Mutating a minibinder against a Capnocytophaga DUF4286 protein

The target was a DUF4286 domain-containing protein from Capnocytophaga.

Target sequence: MKYIYNVTYHVAPQVAAQWQDWIAERLPQWLKQSHFAQVKILKIHLDHPDSEAFSLQYETEDKEIAARFQAEQELIHRQAIYEQFGEKVLSFGTLLEEKETLVSD

Starting binder: NLPESFSHQEIAEKLEEGLAAFRKMRAGGLTPEEIIEIMRRMLIDEGMPPEEVERAIKNSVSPADLFFQLLHQYPAYAARLLARLLRYVRSQ

Predicted complex (target, then binder):
Amino acid sequence: MKYIYNVTYHVAPQVAAQWQDWIAERLPQWLKQSHFAQVKILKIHLDHPDSEAFSLQYETEDKEIAARFQAEQELIHRQAIYEQFGEKVLSFGTLLEEKETLVSD
Amino acid sequence: NLPESFSHQEIAEKLEEGLAAFRKMRAGGLTPEEIIEIMRRMLIDEGMPPEEVERAIKNSVSPADLFFQLLHQYPAYAARLLARLLRYVRSQ
């Protein structure tokens, strides 16, 4: 059974390149410290010219890892981002549980 | 009643309106802490339970962050808050 902690980022276009570099530098440490097995970086395509959006999906088979991240680390990550980018980068986390996977032929 | 959730597109649109309001409030001399206190009052006046308001504030790092968290967790209250913020800056 897989759990996904999804963090959606809204990023001002003026800092998007800098934020992508900044997060790429930190993700290995954040992944190691949080004990998630992996993280996927996804682009969210919007029809809004003044915002870029991304999803970081942390994956684990252990519910306690995801619950602990939500309770203890997500705010710390938002604080670190605020110190670097102010209000130009905002995020929201959602805990997801994989219920079923359907496969077509 | 107001919608139970916003799409990513709707959130981006409302976020930009809120950011513009916060910039005007800062330009008018308000500190981030004073903006939070104004938002606290507005949320209570809209009927959000005070303990939920305090939890949301404690879980935020700025006025914009608080508003963004509310857009996802409490979209109806966030929409009413935005309307109040826009009226506030128009009256200044």

All structures and binding outcomes here are computer predictions, not measurements.

Step 1 made A12I+F68W in the binder. A12, in helix 1, had packed against the target's H48, and F68, in helix 4, against its strand residues H10, L90, S91 and F92. Predicted affinity was essentially unchanged, so the starting design remained the current lead. I12 reached the target's H10, and W68 hydrogen-bonded to the S91 backbone but left F92. The binder's Q9 also let go of the target's D47, so gains and losses may have cancelled.

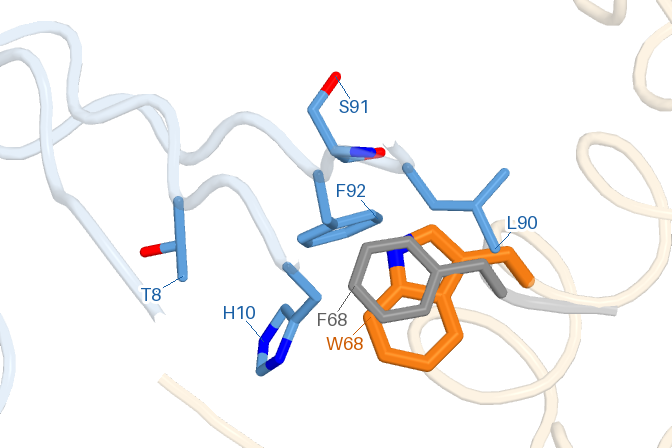
F68W near the target's H10, L90, S91 and F92, with the old side chain gray, the new one orange and target residues blue. Dashes in these pictures mark polar contacts in a single prediction; the discussion ignores those that don't recur across predictions.

Step 2 tried A64V+F68D in helix 4, where A64 had touched the target's L90 and F68 had covered the neighboring strand surface. Predicted affinity fell, and the pair was dropped. V64 added contact with the target's E87, while D68 traded all of the ring's packing for a hydrogen bond to the S91 backbone. A charge beside the greasy L90 and F92 probably cost more to strip of water than that bond repaid.

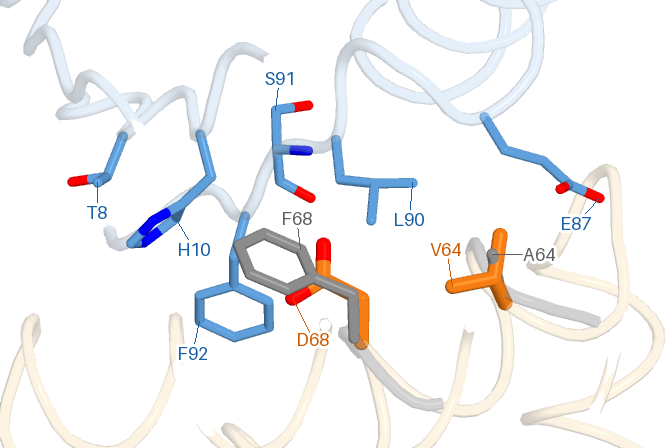
F68D and A64V with the target's H10, E87, L90, S91 and F92.

Step 3, N59L+D65R, changed two partners of the target's helical R78: N59 in helix 3 had hydrogen-bonded to it, and D65 in helix 4 had formed a salt bridge. The pair was predicted to weaken binding and was discarded. L59 only grazed R78, and R65 set one positive charge beside another. The binder's V61 and S62 also came off the target's Y82. Losing the polar hold on R78 may have loosened the whole region.

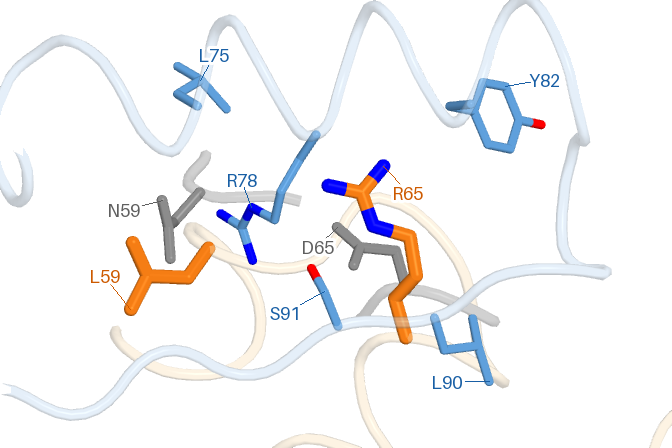
D65R and N59L around the target's R78 and Y82.

Step 4 combined E13D+D65P. E13, in helix 1, had rested on the target's H48, and D65 had paired with its R78. Predicted affinity fell sharply, leaving the current lead in place. The shorter D13 had no stable partner, and P65 lay against the target's E87 and L90 with the salt bridge gone. Proline also lacks a backbone NH and may have disturbed the start of helix 4.

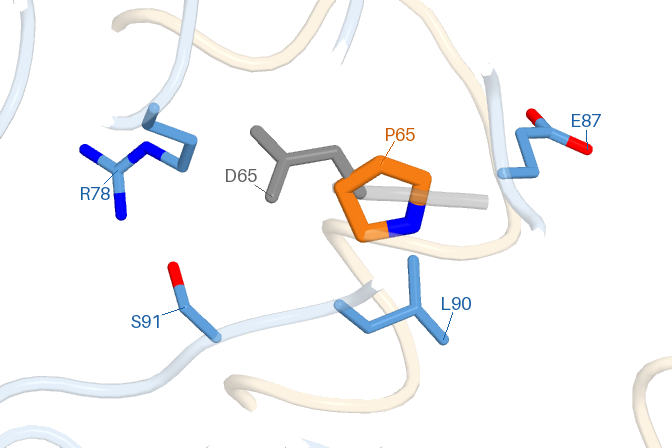
D65P with the target's R78, E87, L90 and S91.

In step 5 the mutations were V61M+A64V. The binder's loop residue V61 had packed on the target's Q79 and Y82, and A64 on its L90. Predicted affinity held steady, and neither was adopted. M61 kept the same partners, and V64 again reached E87. Both sites apparently tolerated more nonpolar bulk without profiting from it. Since A64V did no evident harm here, F68D was the likelier cause of the loss in step 2.

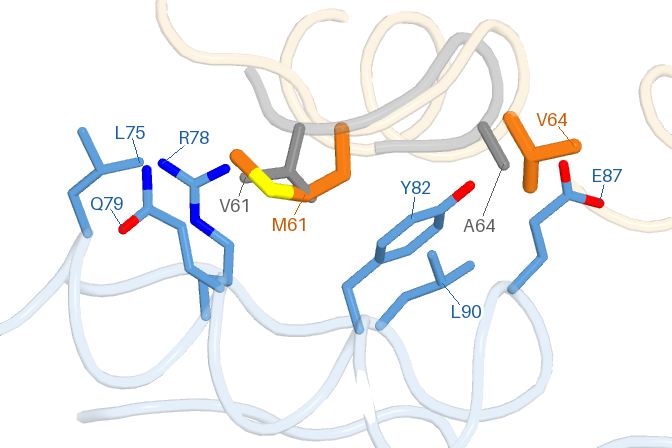
V61M and A64V beside the target's Q79, Y82, E87 and L90.

Step 6 introduced E16L+S62Y. E16, in helix 1, had touched the target's D50, and the loop residue S62 its Y82. The model predicted weaker binding, so the pair was set aside. L16 lay on the target's H48 and D50, while Y62 spread across Y82, E87 and L90 and hydrogen-bonded to the G86 backbone. The binder's A64 lost L90, hinting that the large ring displaced its neighbors even as it added contacts.

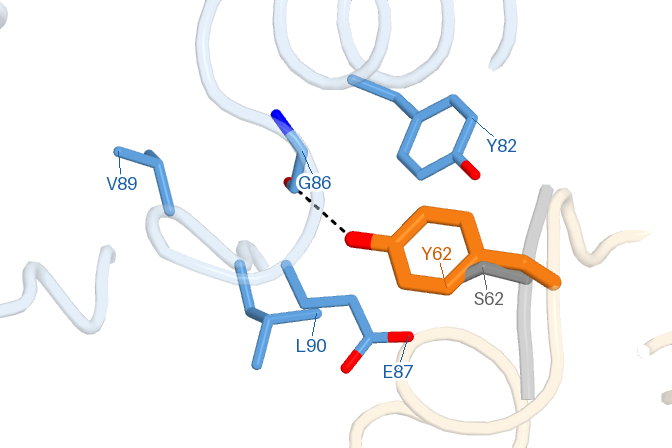
S62Y with the target's Y82, G86, E87 and L90.

Step 7 tested A12Y+F68R, replacing the alanine beside the target's H48 and the phenylalanine over its strands. Predicted affinity dropped steeply, and the current lead stayed. Y12 packed on the target's H10, L46 and S51 and hydrogen-bonded to S51. R68 bonded to the T8 backbone and touched S91 and F92, but not H10 or L90. The binder's Q9 and E16 lost packing on the target's loop. Two bulky residues may have wedged the surfaces apart, and position 68 again carried a charge onto a largely nonpolar patch.

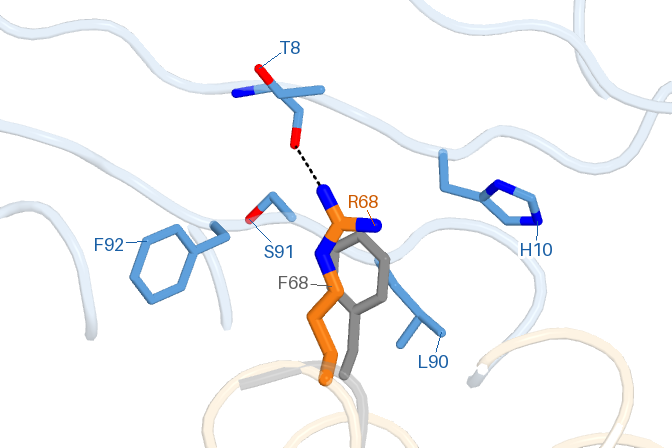
F68R near the target's T8, H10, L90, S91 and F92.

Step 8 made D65E+H72I in helix 4, where D65 had bridged to the target's R78 and H72 had packed on its F92. The pair was predicted to weaken binding greatly and was rejected. The complex could not be modelled with confidence, so no reliable contacts were available to explain the loss or assign it to either mutation.

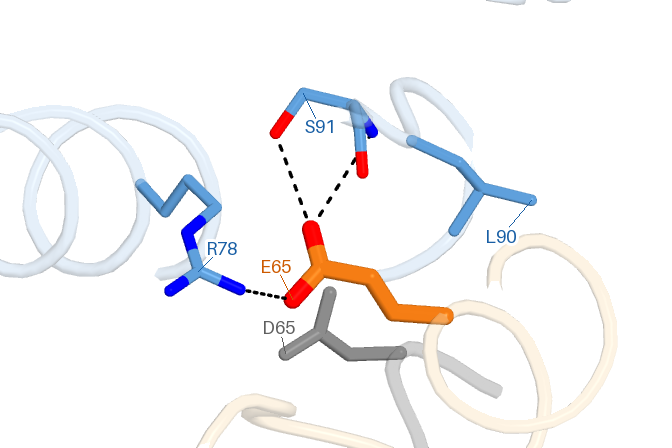
D65E with the target's R78, L90 and S91.

Step 9, F68W+H72Y, enlarged two helix 4 rings that had both touched the target's F92. There was a large fall in predicted affinity, and the pair was abandoned. W68 made the same contacts as in step 1, and Y72 stayed on F92, so the contacts explained little. Because W68 had been tolerated earlier, the tyrosine, or crowding between large rings a helical turn apart, was the plausible cause.

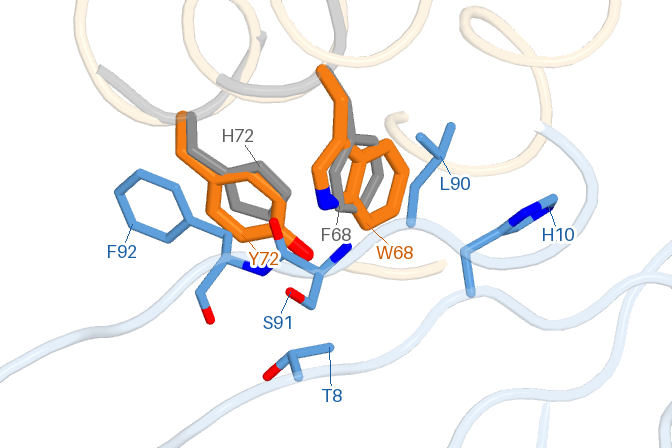
F68W and H72Y over the target's H10, L90, S91 and F92.

Step 10 paired S62Y+A64N, at residues that had touched the target's Y82 and L90, respectively. Predicted affinity fell a long way, and neither mutation was kept. Y62 again reached L90 and the G86 backbone, while N64 left L90 to hydrogen-bond with the target's E87. Tyrosine at 62 had now appeared in two losses, suggesting a poor fit, and a larger polar neighbor may have added to the crowding.

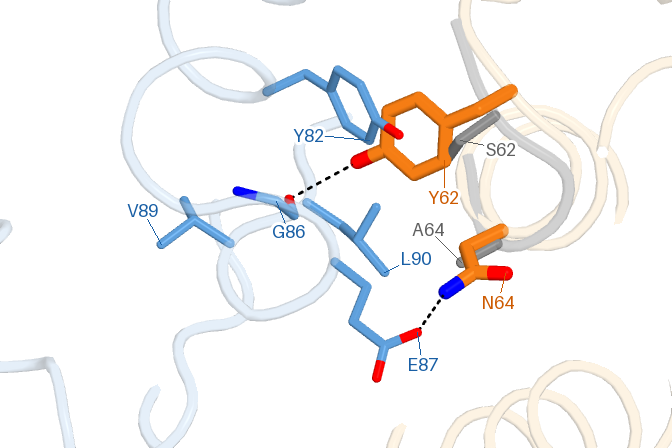
S62Y and A64N with the target's Y82, G86, E87 and L90.

Step 11 brought E13N+D65E, altering the binder's contact with the target's H48 and its salt bridge to R78. Binding was predicted to weaken, so the current lead stood. N13 hardly reached H48. E65 kept the negative charge but hydrogen-bonded to the target's S91 instead of pairing with R78, and the binder's Q69 lost its own bond to S91. Even one extra methylene seemed enough to misplace the carboxylate.

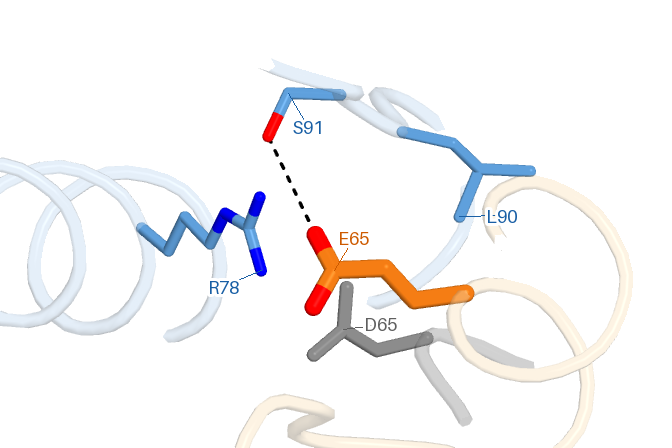
D65E among the target's R78, L90 and S91.

Step 12 tried Q9D+F68A. Q9, in helix 1, had packed on the target's D47 and hydrogen-bonded to its backbone, and F68 had covered H10 and L90 through F92. Predicted affinity rose, and this design became the current lead. D9 packed on the target's L46 and D47 and bonded to the backbone of D47 and H48, despite the like charge on D47. A68 made little contact, but the binder's I11 gained the target's F92, L19 gained L90, and D65 packed against R78. Removing the ring may have let the helices settle closer, though this step could not separate the two mutations.

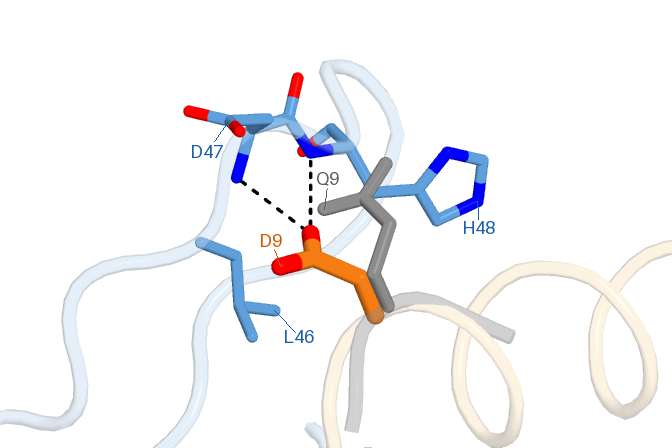
Q9D at the target's L46, D47 and H48.

Step 13 added L15A+D65E to that design. L15, in helix 1, had packed on the target's H10 and L90, and D65 on R78, with the salt bridge intact. Predicted affinity fell heavily, and both were discarded. A15 only brushed L90, which the binder's L19 also lost. E65 again turned to the target's S91, and the binder's N59 and Q69 lost contacts with R78. Damage to both a nonpolar patch and a polar network probably explained the size of the fall.

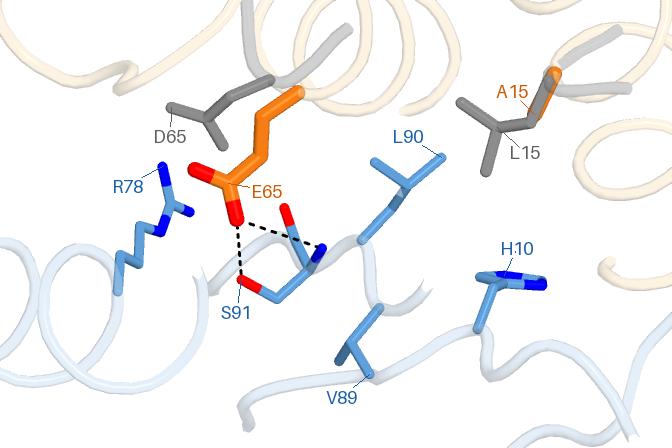
D65E and L15A with the target's H10, R78, L90 and S91.

Step 14 was D9E+V61N. D9 had gripped the target's loop from L46 to H48, and V61 had lain on its Q79 and Y82. The pair lowered predicted affinity and was not carried forward. E9 kept only the packing on L46, without the backbone hydrogen bonds, and N61 kept only Q79. The longer acid probably fitted the loop poorly, and a polar amide was likely a worse partner for the Y82 ring than valine or methionine.

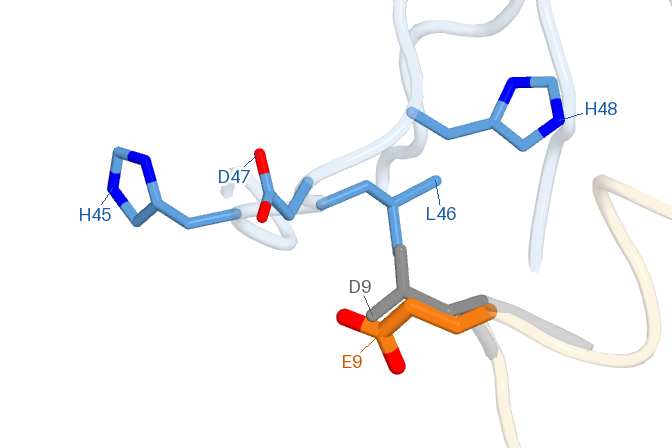
D9E beside the target's L46, D47 and H48.

Step 15, D9Q+I11M, restored the original glutamine in place of the aspartate on the target's loop and replaced I11, a helix 1 residue that had packed on the target's H10 and F92. Predicted affinity hardly moved, so the current lead was retained. Q9 kept just the bond to the D47 backbone, and M11 touched only F92. Unless methionine masked a loss, aspartate was not essential, which pointed to F68A as the larger contributor in step 12.

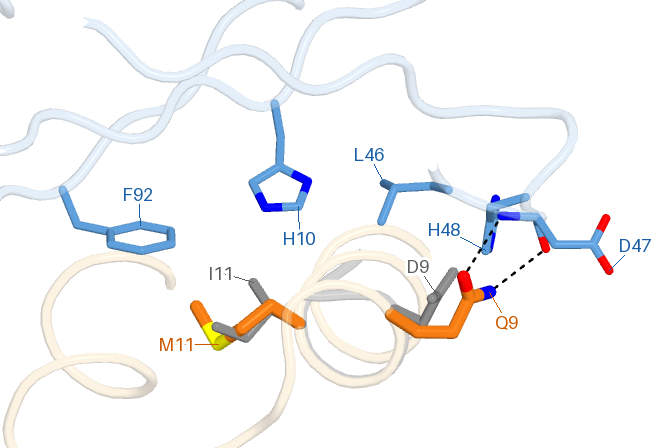
D9Q and I11M with the target's H10, D47, H48 and F92.

Step 16 made E16I+A64G. E16 had lain against the target's H48 and D50, and A64 against its E87 and L90. The pair was predicted to strengthen binding and became the current lead. I16 kept the same partners while removing a negative charge from beside D50. G64 gave up side-chain packing and hydrogen-bonded to E87 through its backbone. Relief of repulsion and a closer approach were both plausible, but neither was isolated. Leucine had removed the same charge in step 6, where S62Y may have hidden any benefit.

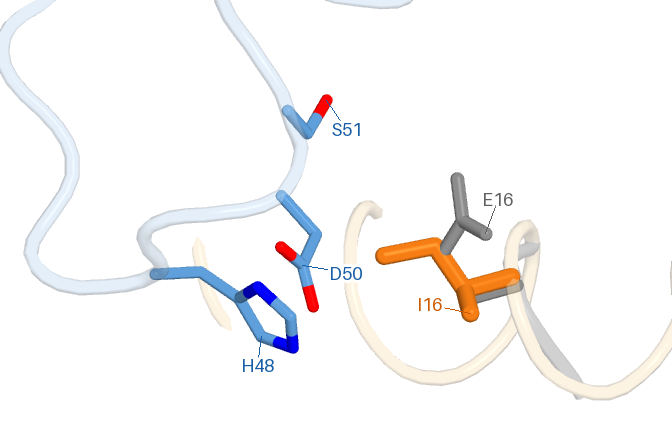
E16I against the target's H48, D50 and S51.

Step 17 tested N59F+S62E. N59 had hydrogen-bonded to the target's R78, and S62 had packed on its Y82 and E87 and hydrogen-bonded to E87. Predicted affinity declined, and the pair was dropped. F59 kept only the backbone bond to R78, and E62 touched only Y82. The binder's G64 lost its bond to E87, although R23 gained a salt bridge there. Swapping a small hydrogen-bond donor for an acid probably repelled E87, and the lost asparagine bond may have added to the cost.

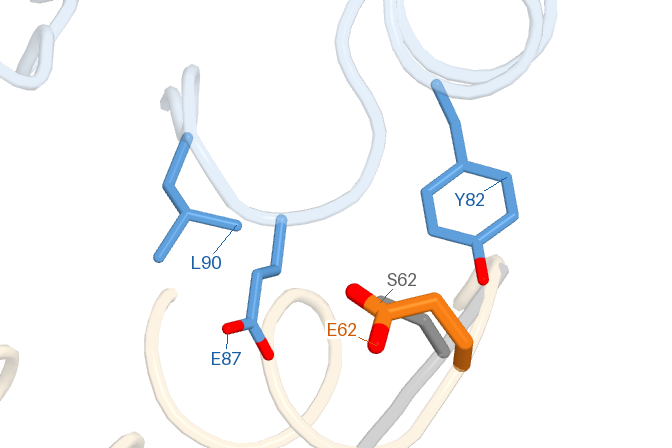
S62E near the target's Y82, E87 and L90.

Step 18 introduced I11V+E13M in helix 1, where I11 had packed on the target's H10 and F92, and E13 on its H48. No clear change in affinity was predicted, and the current lead stayed. Both new residues kept the same partners, while the binder's D9 traded its bond to the H48 backbone for packing. Position 11 seemed to accept various nonpolar residues, and position 13 did not appear to need its charge.

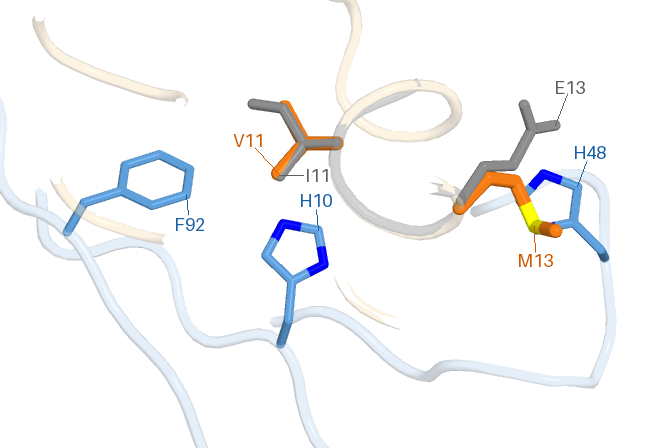
I11V and E13M with the target's H10, H48 and F92.

Step 19 combined E13K+H72D. E13 had touched the target's H48, while H72 had packed on F92 and hydrogen-bonded to T94 and the G93 backbone. Predicted affinity stayed about level, and the mutations were not kept. K13 scarcely met H48, and D72 retained only the F92 packing. The lost hydrogen bonds apparently added little, perhaps because water could replace them.

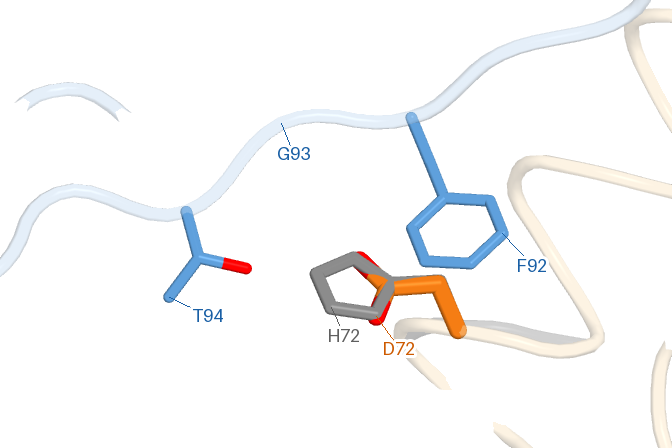
H72D beside the target's F92, G93 and T94.

The best design overall came from step 16 and carried Q9D+E16I+A64G+F68A. Its interface was modelled with confidence, and its predicted affinity was far above that of the starting binder.

Final binder: NLPESFSHDEIAEKLIEGLAAFRKMRAGGLTPEEIIEIMRRMLIDEGMPPEEVERAIKNSVSPGDLFAQLLHQYPAYAARLLARLLRYVRSQ

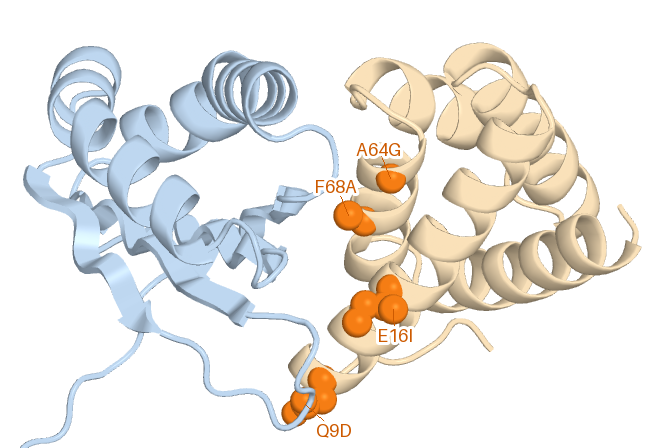
The whole final complex, with the target pale blue, the binder pale orange and side chains that differ from the start as orange spheres.

Because mutations came in pairs, the preferences at single positions were inferences. Over the target's H10, L90 and F92, the predictions favored nonpolar packing from binder positions 11, 15 and 19, particularly leucine at 15, with small residues at 64 and 68. At the target's R78 they favored asparagine at 59 and aspartate at 65, where every replacement, even glutamate, accompanied a predicted loss. Near the target's Y82 and E87 they favored a nonpolar residue at 61 and serine at 62. Along the target's loop from L46 to D50, they favored aspartate or glutamine at 9 to bond with the backbone and isoleucine at 16, while position 13 was fairly permissive.

The predictions argued against charge at 68, tyrosine or glutamate at 62, and large rings at both 68 and 72. Overall they favored compact side chains that fitted closely and preserved the salt bridge to R78 over bulky ones that merely added contacts.